Scientist: The target is a DNA-binding protein from Pseudomonadota: MDIPTYITLSEARNELSSIGVVLSDRQIKRAADKDAQGKRKLPFFVDPLTGTLKIEKGALVAAYRKLQVEAENNLQE

The starting antibody Fv, numbered sequentially along each chain, is: VH: EVTLKESGPALVKPTQTLTLTCTFSGFPFNANFLLMGWIRQPPGKALEWLANIAANDRKYYNPSLKNRLTISKDTSKNQVVLTMTNMDPVDTATYYCARALLPTLDVWGQGTMVTVSS VL: DIQMTQSPSSLSASVGDRVTITCLASEDVDYHLAWYQQKPGKAPKLLIYAIRYLDSGVPSRFSGSGSGTDYTLTISSLQPEDFATYYCQQSRSYPWTFGGGTKVEIK

The two are predicted to dock like this:
């Protein structure tokens, strides 16, 4: 059975730190907030029951992998 | 394109020290979430993790190999080096260099076969 | 050390079959579970990371699931290019450990 784990903004910051990605509270919040086009750098969503930002643990890692792979592809010009 | 290539001797005599070099390209090795590592596979057998090194020079070793391993890097040459002492015929294997990105081995070298025999 | 017990060690299947491979960890590995495919004479290739996320270019017939200690790789409709050996791997704690492998052969 597949049981995803959803975590808060501060839990996501701690999780990234444990795998070597160190962000300040301001940095993780900026990555989670909507930009001028209504898009988020990390796939957070608003939990309709609590009104707080949540992200699935695996999605956090997947988003960072995608960004690193994109950056590497840009170096291959 | 991220690439990794192993180089070193194909044949080593028992008791000798093996030195393997991994030359990598396509990414800067300067991020805390990147590791370079070594994995081996004896013929017809499962994969065994050996060692990792981080960009900040933190090192991790498989304790089953009892201080036989030394991992190092030379960032000016884009190289990671594994040294394994006191080689024995049971160490005959294909040795792979691999990159770990957010502790997943996402890029592997082609591997180099090392035979240990008299 | 976290031991990864993979079953079956080998299986025979036909093109079009649904194939399920199981990986049992001796301790909770959280989401630090990956699957690799290895064809004869080739290096392993990452298929799935963080339990269920497909690596770039991996066909959607591959899926991963599980939690805690019990994990599964599923191939929904086996294709000729899927005959290979599959390995699970945990990176929750050092030493990083692999399962013993599952060889998928043509029936």
């Amino acid at each position: 059975m597949d049981i995803p784990t959803y975590i808060t903004l501060s839990e996501a910051r701690n999780e990234l730190s444990s795998i070597g990605v160190v962000l300040s509270d301001r940095q993780i919040k900026r990555a989670a907030d909507k930009d001028a086009q209504g898009k988020r750098k990390l796939p957070f969503f608003v939990d309709p029951l609590t009104g707080t930002l949540k992200i699935e643990k695996g999605a956090l890692v997947a988003a960072y992998r995608k960004l690193q792979v994109e950056a590497e592809n840009n170096l291959q010009e | 394109e991220v690439t990794l290539k192993e180089s070193g001797p194909a044949l080593v005599k028992p008791t000798q020290t093996l030195t393997l070099t991994c030359t990598f390209s396509g990414f800067p090795f300067n991020a805390n979430f990147l590791l370079m590592g070594w994995i081996r596979q004896p013929p017809g057998k499962a994969l065994e993790w050996l060692a990792n090194i981080a960009a900040n020079d933190r090192k991790y070793y498989n304790p089953s190999l009892k201080n036989r391993l030394t991992i190092s890097k030379d960032t000016s040459k884009n190289q990671v080096v594994l040294t394994m002492t006191n080689m024995d015929p049971v160490d005959t294997a294909t040795y792979y260099c691999a990159r770990a990105l957010l502790p997943t081995l996402d890029v592997w070298g082609q591997g180099t076969m090392v035979t240990v025999s008299s | 050390d976290i031991q990864m017990t993979q079953s079956p060690s080998s299986l025979s299947a036909s093109v079009g079959d649904r194939v399920t491979i199981t990986c049992l960890a001796s301790e909770d590995v959280d989401y630090h579970l990956a699957w690799y495919q290895q064809k004869p004479g080739k290096a392993p290739k990452l298929l799935i990371y963080a339990i269920r996320y497909l690596d770039s270019g991996v066909p959607s017939r591959f899926s991963g699931s599980g939690s805690g200690t019990d994990y599964t790789l599923t191939i929904s409709s086996l294709q000729p290019e899927d005959f290979a050996t599959y390995y699970c791997q945990q990176s929750r704690s050092y030493p990083w450990t692999f399962g013993g492998g599952t060889k998928v052969e043509i029936k």

Colleague: Every structure and effect here is computed by a predictive model, with nothing measured in a lab.

Scientist: What does light-chain p.Tyr49Leu do? This framework tyrosine lies against target Val61, Ala62 and Arg65.

Colleague: Predicted binding is improved, and this candidate becomes the template. Leucine keeps the Ala62 and Arg65 contacts, while light-chain Tyr31 and Ala50 reach target Gly58, and heavy-chain Phe33 reaches target Gly20. A smaller side chain may let the surfaces settle closer.

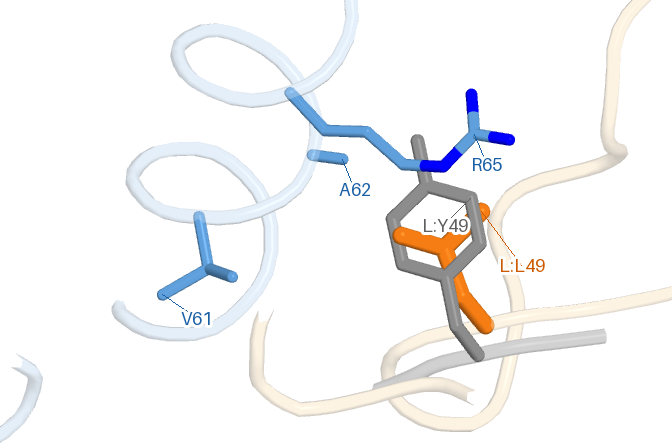
Light-chain p.Tyr49Leu, with the old side chain gray, the new one orange, and target Val61, Ala62 and Arg65 blue. Throughout, dashed lines are the polar contacts of just the one model drawn; the discussion ignores those that don't recur across predictions.

Scientist: What about heavy-chain p.Leu101Tyr with light-chain p.Tyr31Phe and p.Asp55Ala? Leu101 touches target Arg65 and Gln68, Tyr31 hydrogen-bonds to target Glu15, and Asp55 forms a salt bridge with target Arg65.

Colleague: Predicted binding is greatly reduced, and the model cannot place the antibody reliably. Removing a hydroxyl and a charge probably costs both polar links, though no single mutation can be blamed.

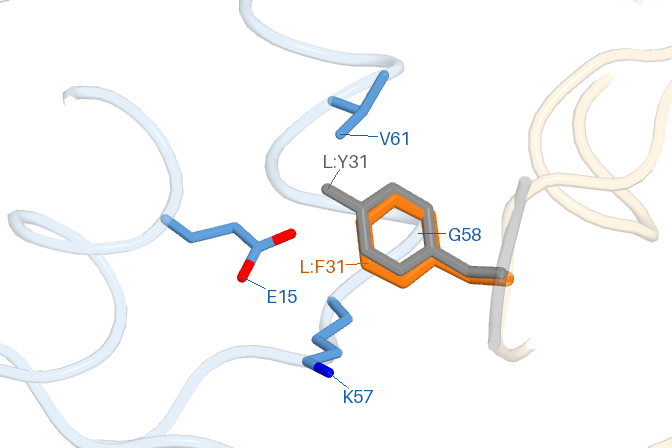
Light-chain p.Tyr31Phe beside target Glu15, Lys57, Gly58 and Val61.

Scientist: And light-chain p.Tyr53Ile? This CDR-L2 tyrosine hydrogen-bonds to target Glu56 and covers target Gly58, Ala59 and Ala62.

Colleague: It is predicted to be very harmful, leaving no dependable complex. A flat ring likely suits these small helix residues, and branched isoleucine offers neither that shape nor a hydroxyl.

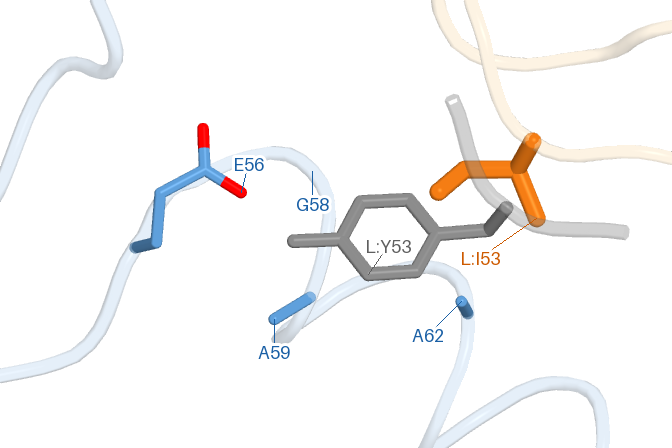
Light-chain p.Tyr53Ile with target Glu56, Gly58, Ala59 and Ala62.

Scientist: In CDR-H3, the template's Pro103 has no consistent target contact. How does heavy-chain p.Pro103Leu fare?

Colleague: It is computed to be favorable and joins the template. Leucine rests on target Ile19, probably extending the hydrophobic patch formed by neighboring heavy-chain Leu102.

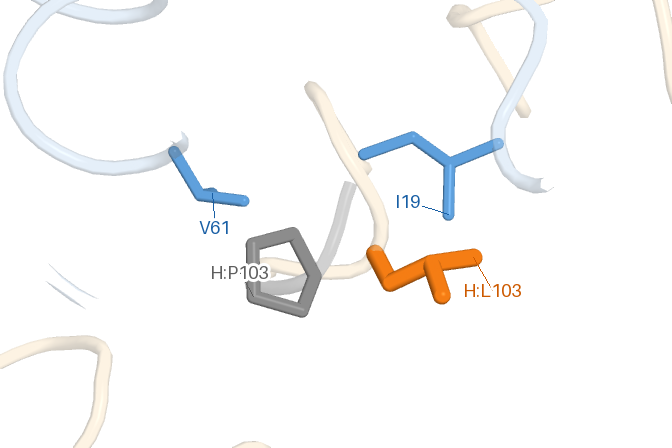
Heavy-chain p.Pro103Leu near target Ile19 and Val61.

Scientist: Take heavy-chain p.Leu102Gln and p.Leu103Trp with light-chain p.Tyr53Gly. Both leucines touch target Ile19, Leu102 also meets target Val61, Tyr64 and Arg65, and Tyr53 bonds to target Glu56.

Colleague: This candidate is far less likely to bind, by the model, and its placement is uncertain. Polarity and bulk may disrupt the hydrophobic patch, while glycine removes the tyrosine ring altogether.

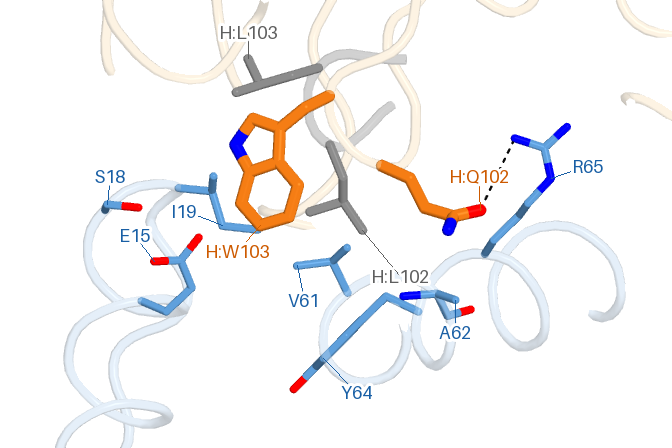
Heavy-chain p.Leu102Gln and p.Leu103Trp among target Ile19, Val61, Tyr64 and Arg65.

Scientist: What of heavy-chain p.Arg99Tyr with light-chain p.Tyr31Gln and p.Leu49Lys? Arg99 pairs with target Glu72, Tyr31 spans target Glu15, Lys57, Gly58 and Val61, and Leu49 touches target Ala62.

Colleague: Together they are computed to be strongly unfavorable. No trustworthy structure emerges, but plausible costs include losing a salt bridge and a ring, and putting lysine near positive target Arg65.

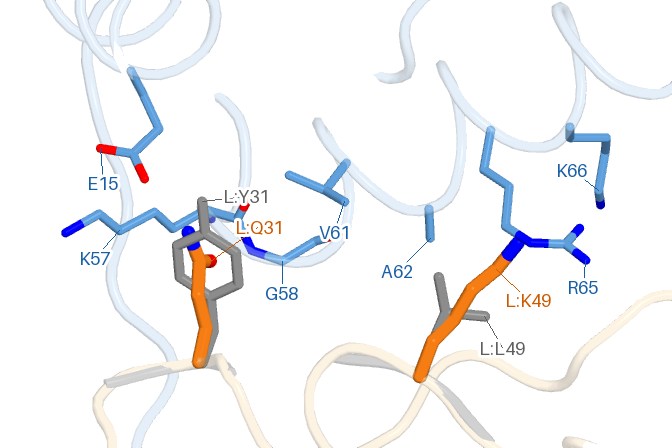
Light-chain p.Tyr31Gln and p.Leu49Lys overlaid on the template's pose, with target Glu15, Val61, Ala62 and Arg65.

Scientist: And light-chain p.Asp30Gln? This CDR-L1 aspartate bridges to target Lys57 but sits near the like charge of target Glu15.

Colleague: Predicted binding is reduced. Glutamine only grazes Lys57, suggesting that the salt bridge is worth more than relief from repulsion.

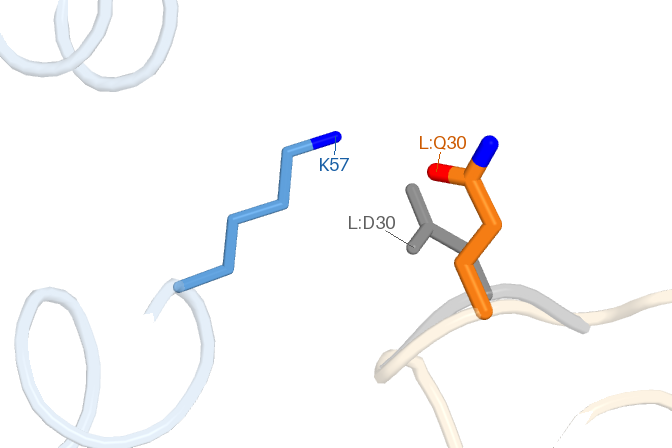
Light-chain p.Asp30Gln beside target Lys57.

Scientist: Consider heavy-chain p.Arg99Leu and p.Leu103Gln with light-chain p.Arg52Gln. Arg99 pairs with target Glu72, Leu103 contacts target Ile19, and Arg52 bridges target Asp2 and Glu56.

Colleague: The combination is predicted to be very harmful, with no reliable arrangement of the complex. Neutralizing both arginines presumably leaves target acids without partners, and glutamine is a poorer match for Ile19.

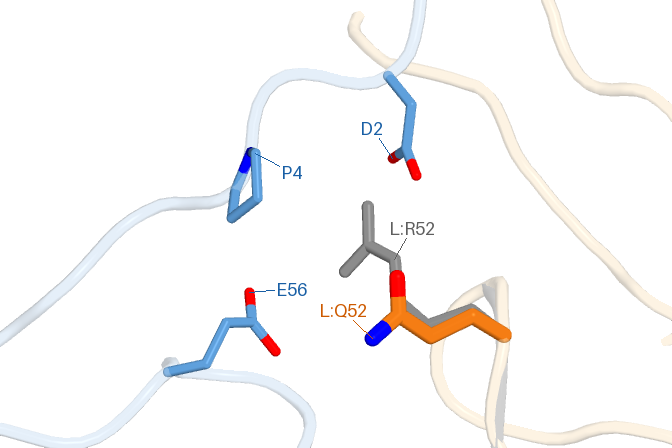
Light-chain p.Arg52Gln overlaid on the template's pose, with target Asp2, Pro4 and Glu56.

Scientist: What happens with heavy-chain p.Phe33Tyr? This CDR-H1 ring lies on target Gly20, Val21 and Gln68.

Colleague: Predicted binding is essentially unchanged, so the template keeps phenylalanine. Tyrosine retains those contacts and adds a hydrogen bond to Gln68, which may merely replace bonds to water.

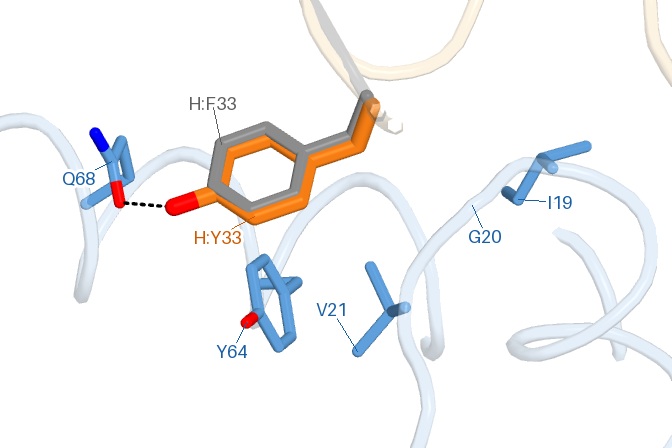
Heavy-chain p.Phe33Tyr with target Gly20, Val21 and Gln68.

Scientist: How about light-chain p.Tyr31Met, p.Leu49Tyr and p.Asp55Asn? The old residues engage target Glu15, Ala62 and Arg65, respectively.

Colleague: Predicted binding is sharply reduced. Methionine and the restored tyrosine both pack against the target, but the Glu15 hydrogen bond disappears and asparagine hardly reaches Arg65. Several heavy-chain contacts shift too. Packing apparently cannot replace the polar links, although reversing the earlier gain at position 49 may contribute.

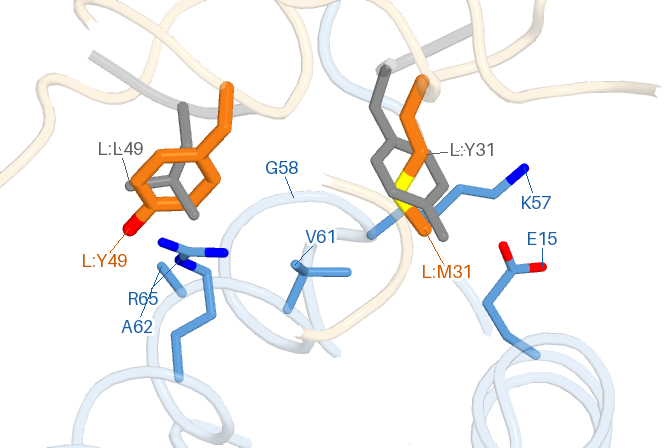
Light-chain p.Tyr31Met and p.Leu49Tyr against target Glu15, Val61, Ala62 and Arg65.

Scientist: And heavy-chain p.Leu103His and p.Asp106Lys with light-chain p.Tyr31Asn? Leu103 touches target Ile19, Asp106 pairs with target Arg65, and Tyr31 bonds to target Glu15.

Colleague: By the model, this candidate is much less likely to bind. Its contacts cannot be read with confidence, but lysine would probably repel Arg65, and the other mutations may weaken packing.

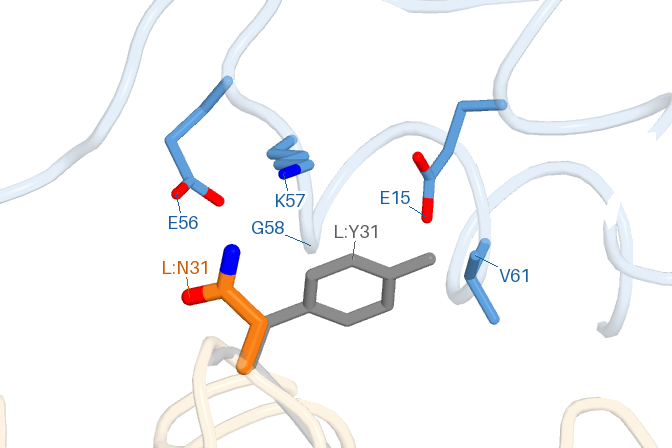
Light-chain p.Tyr31Asn overlaid on the template's pose, with target Glu15, Lys57 and Val61.

Scientist: What about heavy-chain p.Leu103Val with light-chain p.Ala50Leu and p.Arg52Trp? Leu103 meets target Ile19, Ala50 sits on target Gly58, and Arg52 pairs with target Asp2 and Glu56.

Colleague: The set is computed to be highly unfavorable. Valine still reaches Ile19, but tryptophan only leans on Asp2, without salt bridges. Leu50 contacts target Val61 and Ala62, while light-chain Leu49 and Tyr53 lose some packing. Lost charge and crowding are both plausible causes.

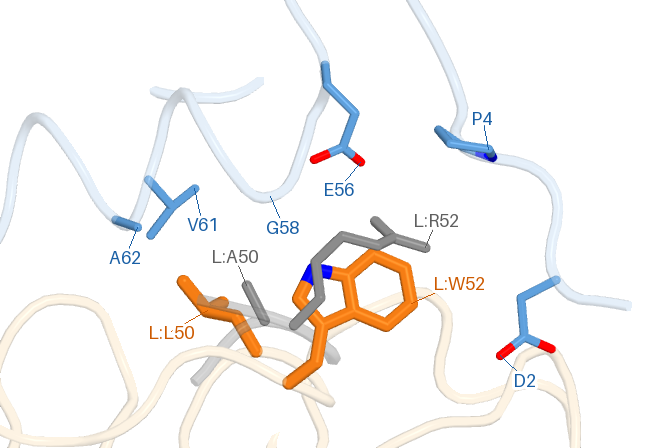
Light-chain p.Arg52Trp and p.Ala50Leu near target Asp2, Glu56, Gly58, Val61 and Ala62.

Scientist: How does light-chain p.Asp30Tyr do, replacing the partner of target Lys57?

Colleague: It is predicted to be very harmful. Tyrosine finds no lasting contact, and light-chain Ser65 loses touch with target Asp2. As with glutamine, the missing negative charge probably matters.

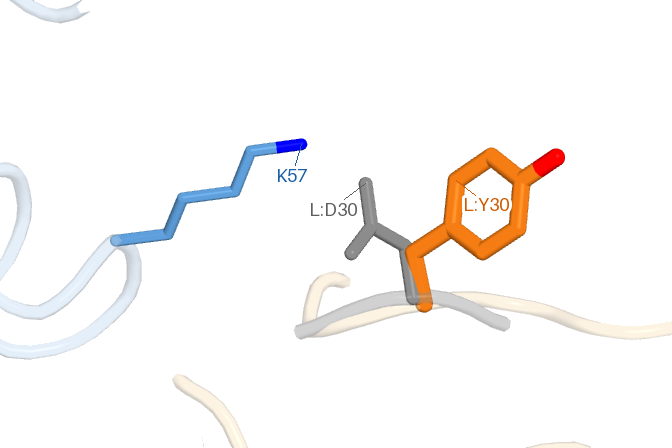
Light-chain p.Asp30Tyr beside target Lys57.

Scientist: And light-chain p.Asp55Glu, at the salt bridge to target Arg65?

Colleague: It is predicted to be harmless, with no clear gain, so aspartate stays. Glutamate preserves the bridge, although heavy-chain Arg99 now lies near target Arg65. Charge seems to matter more than length here.

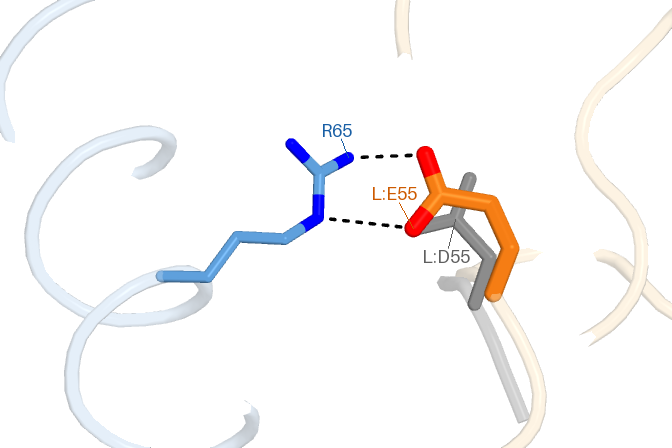
Light-chain p.Asp55Glu beside target Arg65.

Scientist: What does light-chain p.Arg52Gly do? This CDR-L2 arginine links target loop residues Asp2 and Glu56.

Colleague: Predicted binding is reduced. Glycine holds neither acid, and light-chain Ser65 slips off Asp2. This lone mutation suggests that the arginine's salt bridges contribute in their own right.

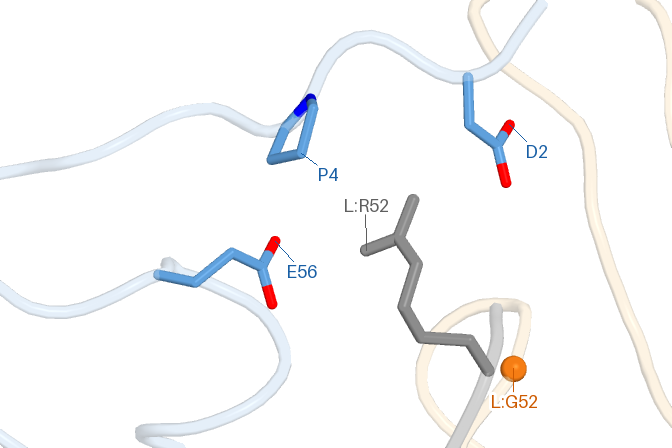
Light-chain p.Arg52Gly with target Asp2, Pro4 and Glu56.

Scientist: Take heavy-chain p.Gly26Asp with light-chain p.Arg52Glu and p.Tyr53Phe. Gly26 skims target Glu72 and Gln76, while Arg52 and Tyr53 both engage target Glu56.

Colleague: The candidate is far less likely to bind, by the model. Asp26 just brushes Gln76, Glu52 faces the like charge of Glu56, and phenylalanine keeps the packing without the hydrogen bond. The damage likely centers on Glu56, though the effects cannot be separated.

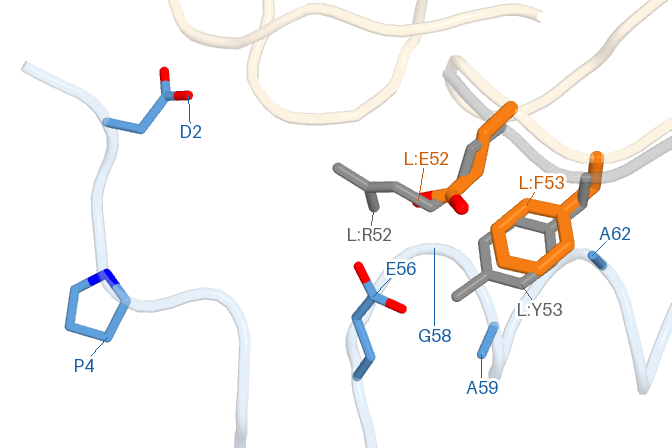
Light-chain p.Tyr53Phe and p.Arg52Glu near target Asp2, Glu56, Gly58 and Ala62.

Scientist: What of heavy-chain p.Met36Ile and p.Arg58Glu with light-chain p.His32Lys? Neither heavy-chain residue consistently contacts the target, and His32 only grazes target Glu15.

Colleague: Predicted binding is improved, and all three enter the template. The heavy-chain positions still lack stable contacts, and lysine scarcely meets Glu15. Longer-range attraction is possible, but the contacts do not explain the gain.

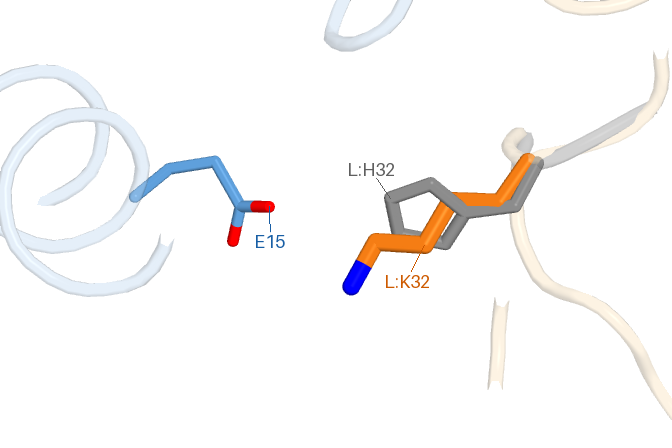
Light-chain p.His32Lys beside target Glu15.

Scientist: And light-chain p.Arg52Asn, where arginine still bridges target Asp2 and Glu56?

Colleague: It is computed to be unfavorable. Asparagine makes no persistent contact. Light-chain Gly66 gains a backbone hydrogen bond to Asp2, but light-chain Ser65 and Ser67 lose contacts with the target's N-terminus. A short, neutral side chain apparently cannot stand in for arginine.

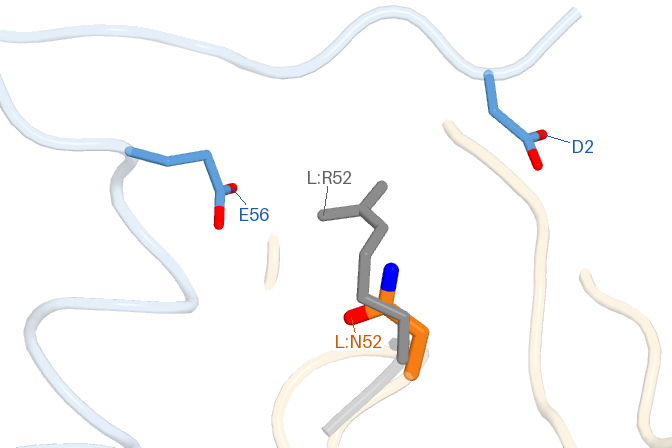
Light-chain p.Arg52Asn with target Asp2 and Glu56.

Scientist: Which candidate ranks highest overall?

Colleague: The one carrying light-chain p.His32Lys and p.Tyr49Leu with heavy-chain p.Met36Ile, p.Arg58Glu and p.Pro103Leu. Its predicted binding is greatly improved over the start, and its interface is modelled confidently.

Its sequence is: VH: EVTLKESGPALVKPTQTLTLTCTFSGFPFNANFLLIGWIRQPPGKALEWLANIAANDEKYYNPSLKNRLTISKDTSKNQVVLTMTNMDPVDTATYYCARALLLTLDVWGQGTMVTVSS VL: DIQMTQSPSSLSASVGDRVTITCLASEDVDYKLAWYQQKPGKAPKLLILAIRYLDSGVPSRFSGSGSGTDYTLTISSLQPEDFATYYCQQSRSYPWTFGGGTKVEIK

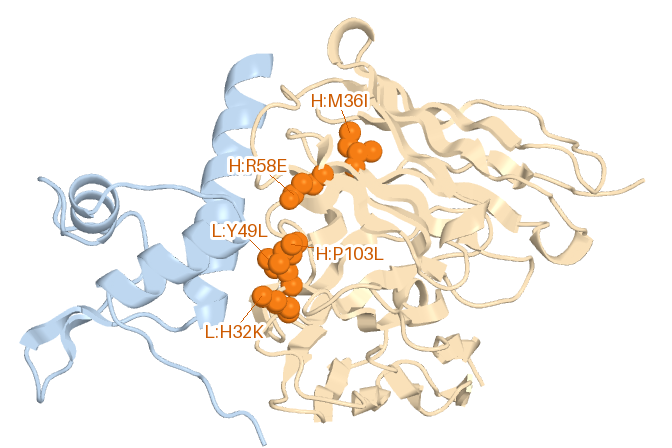
The whole final complex, with the target pale blue, the binder pale orange, and side chains that differ from the start as orange spheres.

Scientist: So what does this target want from a binder?

Colleague: The predictions favor a hydrophobic center surrounded by matched charges. Heavy-chain Leu102 and Leu103 cover the patch around target Ile19, and heavy-chain position 33 takes phenylalanine or tyrosine. Against the target helix, light-chain position 49 prefers leucine to tyrosine, while position 53 strongly prefers tyrosine to isoleucine.

Around that center, they favor light-chain Asp30 facing target Lys57, light-chain Arg52 between target Asp2 and Glu56, and either acid at light-chain position 55 for target Arg65. Light-chain Tyr31 and heavy-chain Arg99, Leu101, Leu102 and Asp106 also look worth keeping, though that evidence comes only from combined mutations.

The predictions argue against removing or reversing those charges and, less directly, against making the central leucines polar or crowding light-chain position 50.